# Substitutions in a minibinder against a MazG-like protein

The target is an NTP pyrophosphohydrolase MazG-like domain-containing protein, and the sequence used here may represent just one domain of it.

Target sequence: MIRHLIDDVIVWFHERNIAKGNGDGQVKKLLEEVYEFQEAHQNHNDFEAKDGIGDIMVVLIGYCLQRGWTIEECLQQAYDEIKTREGHVNDEGIFVKECKDGQCKI

Starting binder, 93 residues: GLPGLLAFARSIARGARDPELRRRVQRIARIIAELDGARDPDAVFDRVAYHINRALNYAKENGLDRDFDALDQLQIQSIRLRRPVSDAIEAAQ

Folding the sequences together gives this model.
Amino acid sequence: MIRHLIDDVIVWFHERNIAKGNGDGQVKKLLEEVYEFQEAHQNHNDFEAKDGIGDIMVVLIGYCLQRGWTIEECLQQAYDEIKTREGHVNDEGIFVKECKDGQCKI
Amino acid sequence: GLPGLLAFARSIARGARDPELRRRVQRIARIIAELDGARDPDAVFDRVAYHINRALNYAKENGLDRDFDALDQLQIQSIRLRRPVSDAIEAAQ
Repeated sequence: MIRHLIDDVIVWFHERNIAKGNGDGQVKKLLEEVYEFQEAHQNHNDFEAKDGIGDIMVVLIGYCLQRGWTIEECLQQAYDEIKTREGHVNDEGIFVKECKDGQCKI
Repeated sequence: GLPGLLAFARSIARGARDPELRRRVQRIARIIAELDGARDPDAVFDRVAYHINRALNYAKENGLDRDFDALDQLQIQSIRLRRPVSDAIEAAQ
């Protein structure tokens, strides 16, 4: 099901000739969408927060397309990095990786 | 269907004047051909998308506008054919 939605977004970008972009517009749009999402979260607005998550995903898919990447290869790269990462969940519910000798890389 | 998608990819390769683009599209065509009898057609379509996206970017960066437009249409067609082609292949197994 998620594959179908990703594909529909890709077609949407092609049909509107936006796939030709170089990524700059998508980065600018991403910052705007993240801000809007943060406001929705802070205001406890579930509808707008879900919309914000979706809007961010659309921007990320479009950026990858404009760079000649697939969103899944980007996610795979990130997952390959984290799949063996050890750590714990802190009091805020955030996974915090173990730092060895003060060397923490993100 | 699948024969039409493969013919389209081959046509783009034959029309490409840029040798690197031609090689990239020839690879796409070979991957599309793997769909015939594929155990996992979804994985093959994932590989098709991977290589089309890279060919699109190459064409864009090298000013190959006609090739870019053709690859744009190839990707749309690949996406639209993914479900029916995969279903037919899986039903035949």

The site is largely helical. It includes the target stretch from R3 to K20, the helix end at L65 to R67, a loop from G68 to T70, and the acidic pair E72 and E73. The binder meets this surface with its helices 3 and 4.

All structures and binding effects described here are computed predictions, not measurements. Each round makes substitutions in the binder and compares the result with the parent sequence, the best design so far.

## Round 1: N57L

Binder N57, on helix 3, packs against target R67 and G68. With leucine there, the design ranks worse and is set aside. It has no reliable pose, leaving it unclear why the nonpolar side chain fares poorly in this background.

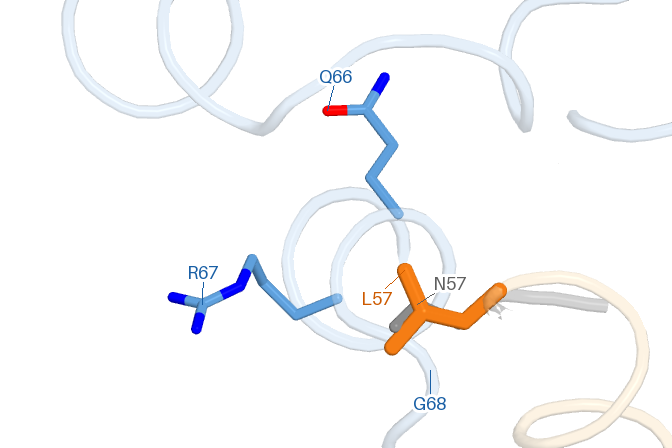
N57L near target Q66, R67 and G68, with the old side chain gray, the new one orange and target residues blue. Each close-up shows one of several predicted models, with close polar atoms joined by dashes; the text follows the consensus of the predictions, so the two can differ.

## Round 2: F68L and R80K

On binder helix 4, F68 rests on target A19 and K20, while R80 forms a salt bridge with target E15. The double substitution is predicted to bind more weakly and is dropped. Its placement is uncertain. Leucine offers less packing surface and lysine less reach, so either could be responsible.

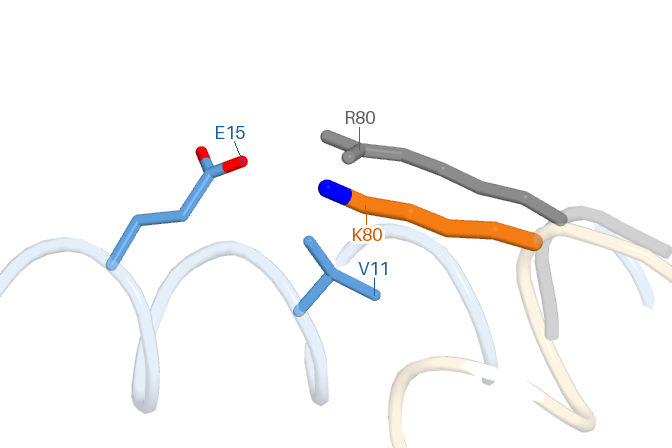
R80K beside target V11 and E15.

## Round 3: R82Q

Binder R82, on helix 4, packs against target R3 despite their like charges. Glutamine ranks far worse, so arginine stays. No dependable pose emerges, but the packing may be worth more than the repulsion costs: arginines can stack their flat guanidinium groups.

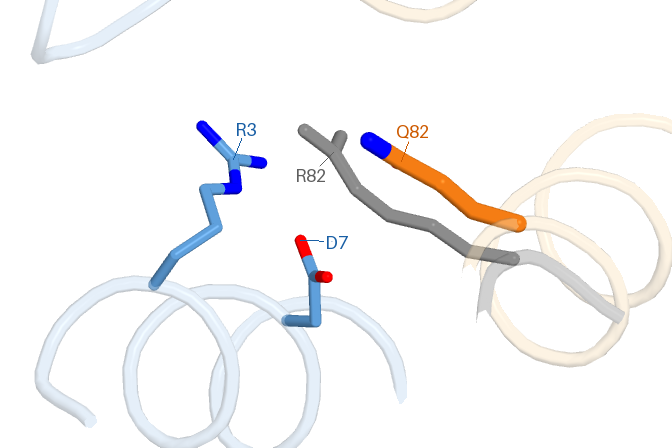
R82Q with target R3 and D7.

## Round 4: Y50V

The ring of binder Y50, on helix 3, lies against target E73. The calculation disfavors valine, and the parent sequence stands. The complex is poorly defined, though a short, branched side chain plausibly cannot cover the same surface.

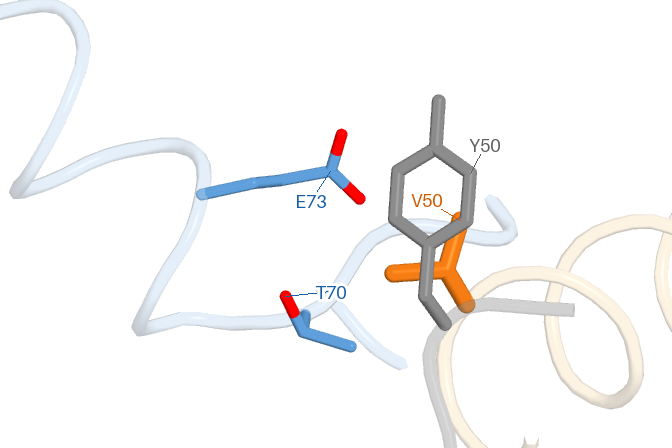
Y50V near target T70 and E73.

## Round 5: N57D

This substitution puts a negative charge where binder N57 meets target R67 and G68. Predicted affinity is far lower, and the variant is discarded. With no trustworthy pose, one can only suggest that a carboxylate sits badly by the backbone carbonyls at a helix end, even with an arginine nearby.

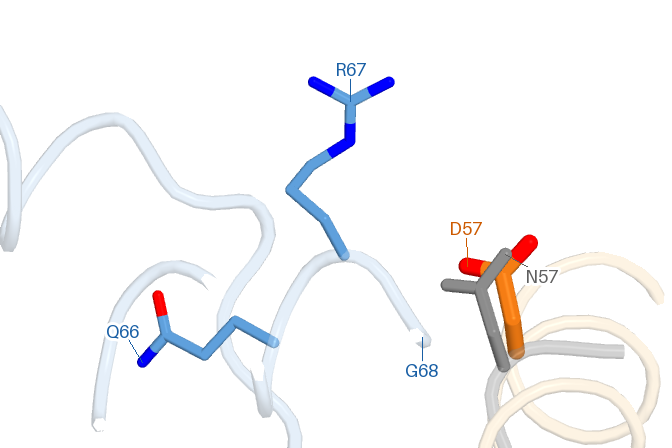
N57D beside target Q66, R67 and G68.

## Round 6: I76L

Binder I76, on helix 4, packs on target H14. Its isomer leucine is far inferior by the score, so isoleucine remains. The variant cannot be placed reliably. Because both residues are hydrophobic and equal in size, the position probably depends on shape.

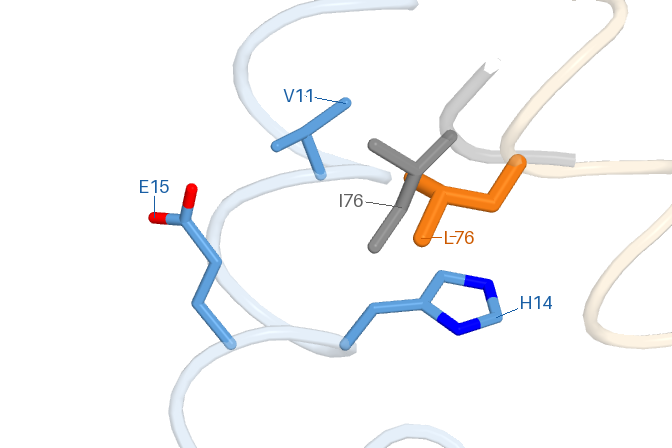
I76L among target V11, H14 and E15.

## Round 7: D69Y

Binder D69, on helix 4, makes a salt bridge with target K20. The tyrosine variant ranks worse and is not kept. Its pose is unresolved, but a bulky neutral ring cannot supply that charge pairing, which may account for the loss.

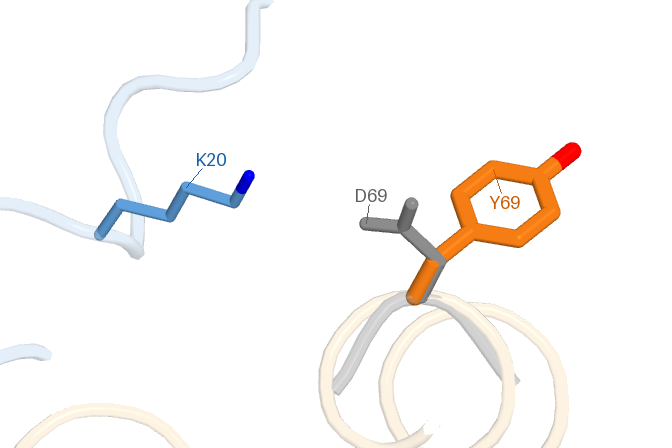
D69Y next to target K20.

## Round 8: R54E and K60A

On binder helix 3, R54 hydrogen-bonds to the backbone of target G68 and pairs with E73. Binder K60 hydrogen-bonds to the backbones of target A19, G21 and Q66 and packs on K20. Together, the substitutions are predicted to bind far more weakly and are rejected. No convincing pose results. Glutamate could repel E73, and alanine has little reach, but their effects cannot be separated.

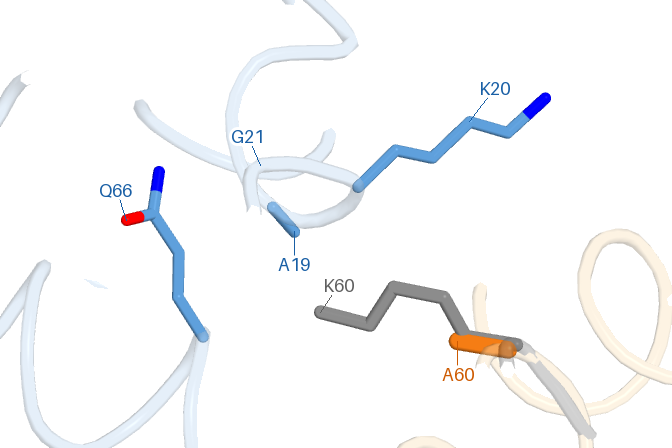
K60A, with the variant laid onto the earlier design's pose, near target A19, K20, G21 and Q66.

## Round 9: Y50H

Histidine puts a smaller, more polar ring where binder Y50 packs on target E73. Predicted affinity is lower, so tyrosine stays. The geometry is uncertain, although this result and the valine both suggest that the position benefits from a large ring.

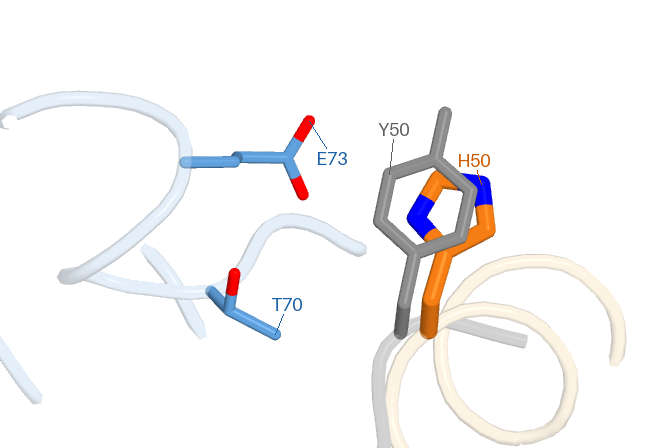
Y50H with target T70 and E73.

## Round 10: N57L and Q75H

Binder N57 packs on target R67 and G68, while Q75, on helix 4, hydrogen-bonds to target H14. The pair ranks better and becomes the parent sequence.

L57 keeps the asparagine's packing partners, and H75 both hydrogen-bonds to H14 and packs against it. Elsewhere, binder I76 gains packing on target V11, while binder N53 loses its hydrogen bond to the target W69 backbone. Since N57L alone ranks worse, the gain likely needs the histidine ring, by itself or in cooperation with leucine. Q75H is not tested alone.

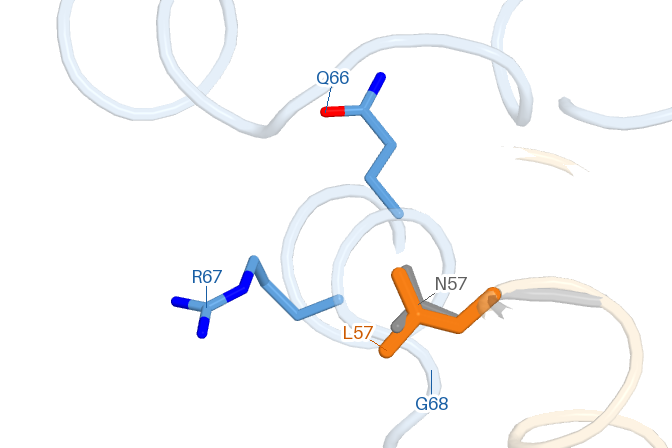
N57L against target Q66, R67 and G68.

## Round 11: A49L

Binder A49, on helix 3, only grazes target T70. Leucine is strongly disfavored by the calculation and is not adopted. There is no firm pose to inspect, but the apparent gap may be too small for a larger side chain.

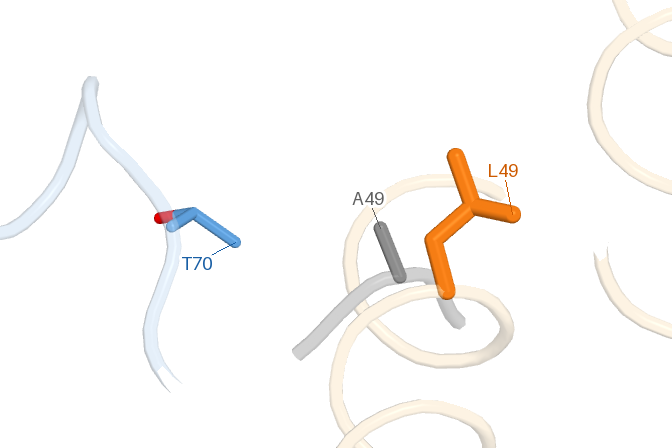
A49L beside target T70.

## Round 12: R54K and L57I

Binder R54 engages the target G68 backbone and E73, and binder L57 packs on target R67 and G68. These conservative substitutions together rank far worse, leaving the parent sequence unchanged. The model settles on no clear arrangement. Lysine may fail to span both partners, or isoleucine may branch too near the backbone.

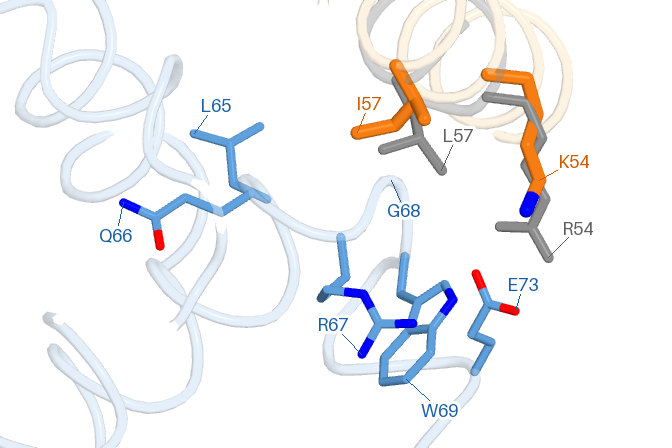
R54K and L57I along target L65 to W69 and E73.

## Round 13: N53K

Binder N53, on helix 3, packs against target G68 and W69. The lysine variant is predicted to bind far more weakly and is dropped. Its contacts cannot be read reliably, but a long, charged side chain may not fit so close to the target loop.

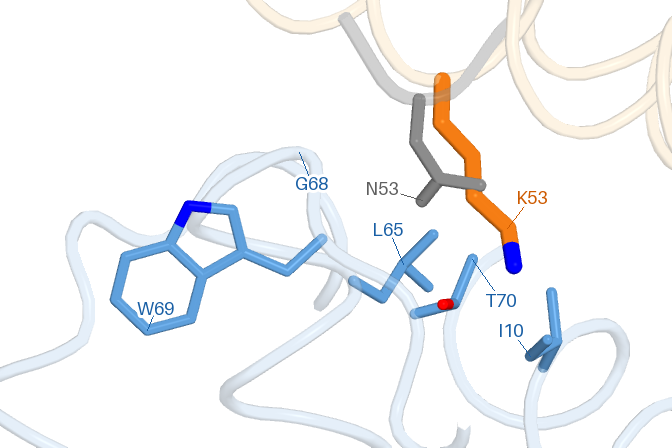
N53K near target I10, L65, G68, W69 and T70.

## Round 14: D72S

Binder D72, on helix 4, packs on target H14 and hydrogen-bonds to it. With serine, predicted affinity is far higher, and this design becomes the parent sequence. S72 makes the same kinds of contact, so these do not explain the gain. A small hydroxyl may provide the hydrogen bond with less crowding and no charge to bury.

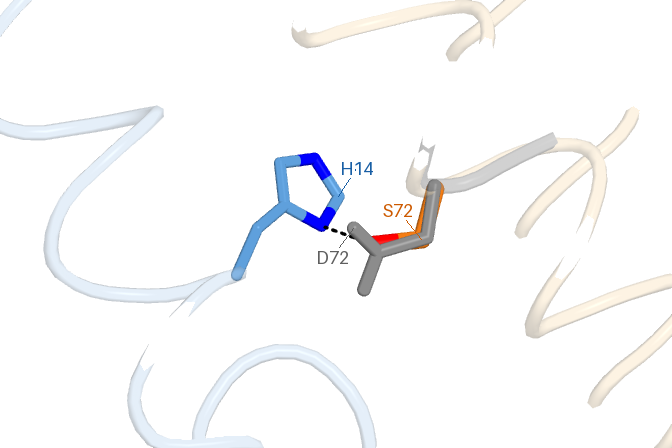
D72S against target H14.

## Round 15: I76A

Binder I76 now packs on both target V11 and H14. Alanine ranks far worse, so isoleucine is retained. A76 scarcely reaches either residue, and binder L56 also loses its packing on H14. New contacts between binder R83 and target H4 evidently do not offset the thinner hydrophobic packing.

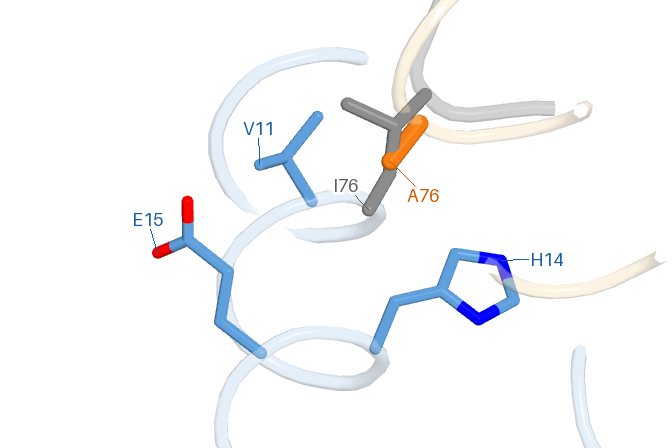
I76A among target V11, H14 and E15.

## Round 16: S72N

Binder S72 hydrogen-bonds to target H14 and packs against it. Asparagine is far inferior by the score, and serine stays. N72 keeps those contacts and adds a hydrogen bond to the H14 backbone, but binder L56 no longer packs on H14. Asparagine is neutral and about the size of aspartate, so serine's advantage probably lies mainly in being small.

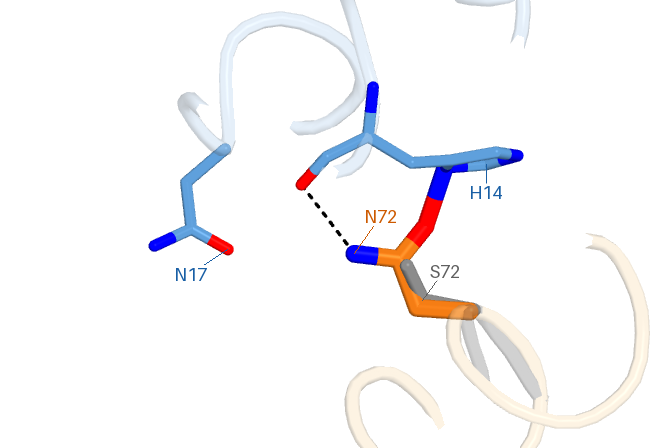
S72N with target H14 and N17.

## Round 17: K60H

Binder K60 hydrogen-bonds to the backbones of target A19, G21 and Q66 and packs on K20. Histidine ranks about the same and is not carried forward. H60 keeps only the packing. Binder D65 takes over from D69 as the salt-bridge partner of K20, and binder R83 packs on target H4. Either the lysine's hydrogen bonds contribute little or these rearrangements compensate.

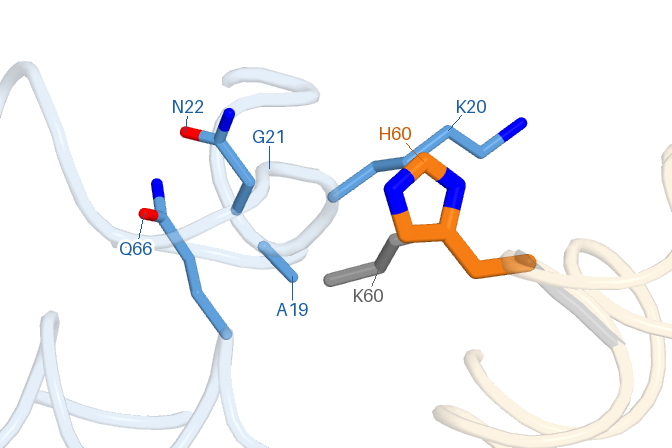
K60H near target A19, K20, G21, N22 and Q66.

## Round 18: I79Y

Binder I79, on helix 4, packs on target D7, I10 and V11. Tyrosine is predicted to bind far more weakly and is rejected. Y79 still touches D7 and I10 but loses V11, suggesting that the ring fits this patch poorly. The loss comes despite binder R83 gaining contacts with target H4 and D8, and binder D87 with H4.

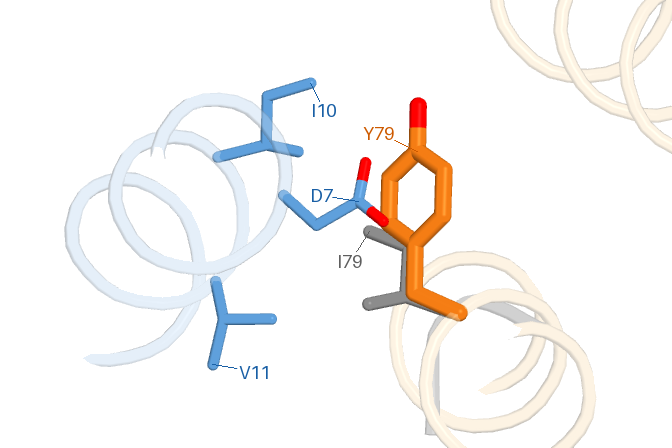
I79Y against target D7, I10 and V11.

## Round 19: L64F

Binder L64 lies in a loop and has no persistent contact with the target. The calculation favors phenylalanine, and this variant becomes the parent sequence. F64 makes no lasting contact either, but binder R83 now packs on target H4, hydrogen-bonds to its backbone and forms a salt bridge with D8. Similar contacts appear in weaker-ranked variants, so they do not fully explain the gain. The ring may act indirectly by steadying the binder's helices.

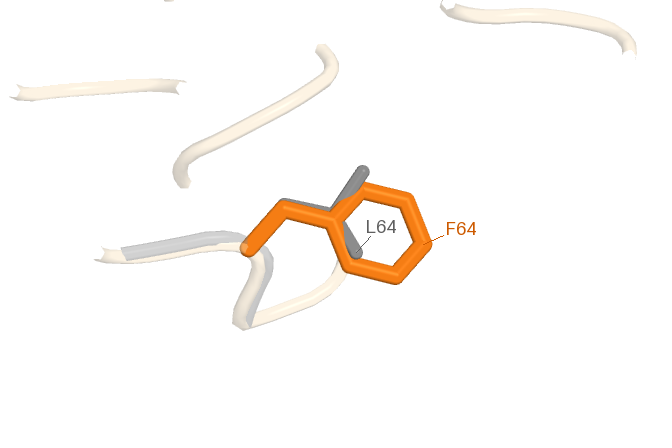
L64F, with no target residue close enough to be drawn.

## The resulting design

The best design overall carries N57L, L64F, D72S and Q75H. It ranks far better than the start, and its interface is predicted with confidence.

Final sequence: GLPGLLAFARSIARGARDPELRRRVQRIARIIAELDGARDPDAVFDRVAYHINRALLYAKENGFDRDFDALSQLHIQSIRLRRPVSDAIEAAQ

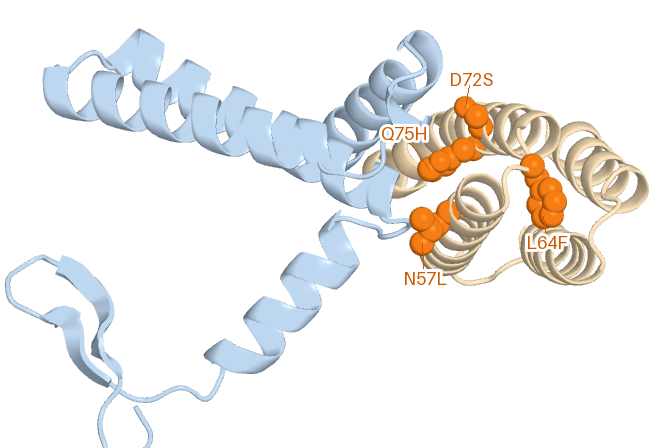
The whole final complex, with the target pale blue, the binder pale orange and side chains that differ from the start as orange spheres.

## What this target wants from a binder

The predictions favor close, well-shaped packing around target H14 and the neighboring I10 and V11. On the binder, that means a small hydrogen-bonding serine at 72 and isoleucines at 76 and 79, with L56 also against H14. Histidine at 75 is favored in combination with leucine at 57.

Along the target's R67 to E73 stretch, the calculations prefer a large ring at binder position 50 and compact residues at 49 and 53. Binder R54, D69, R80 and R83 pair with target E73, K20, E15 and D8, respectively, and binder F68 covers target A19 and K20, though only D69 among these is tested alone. Binder R82 is preferred to glutamine despite facing a positive charge. Position 60 accepts lysine or histidine, and phenylalanine is favored in the loop at 64.

The predictions argue against added bulk at binder positions 49, 53, 72 and 79, a negative charge at 57, and shrinking or reshaping I76. An extra hydrogen bond or salt bridge is not predicted to make up for lost packing around target V11 and H14.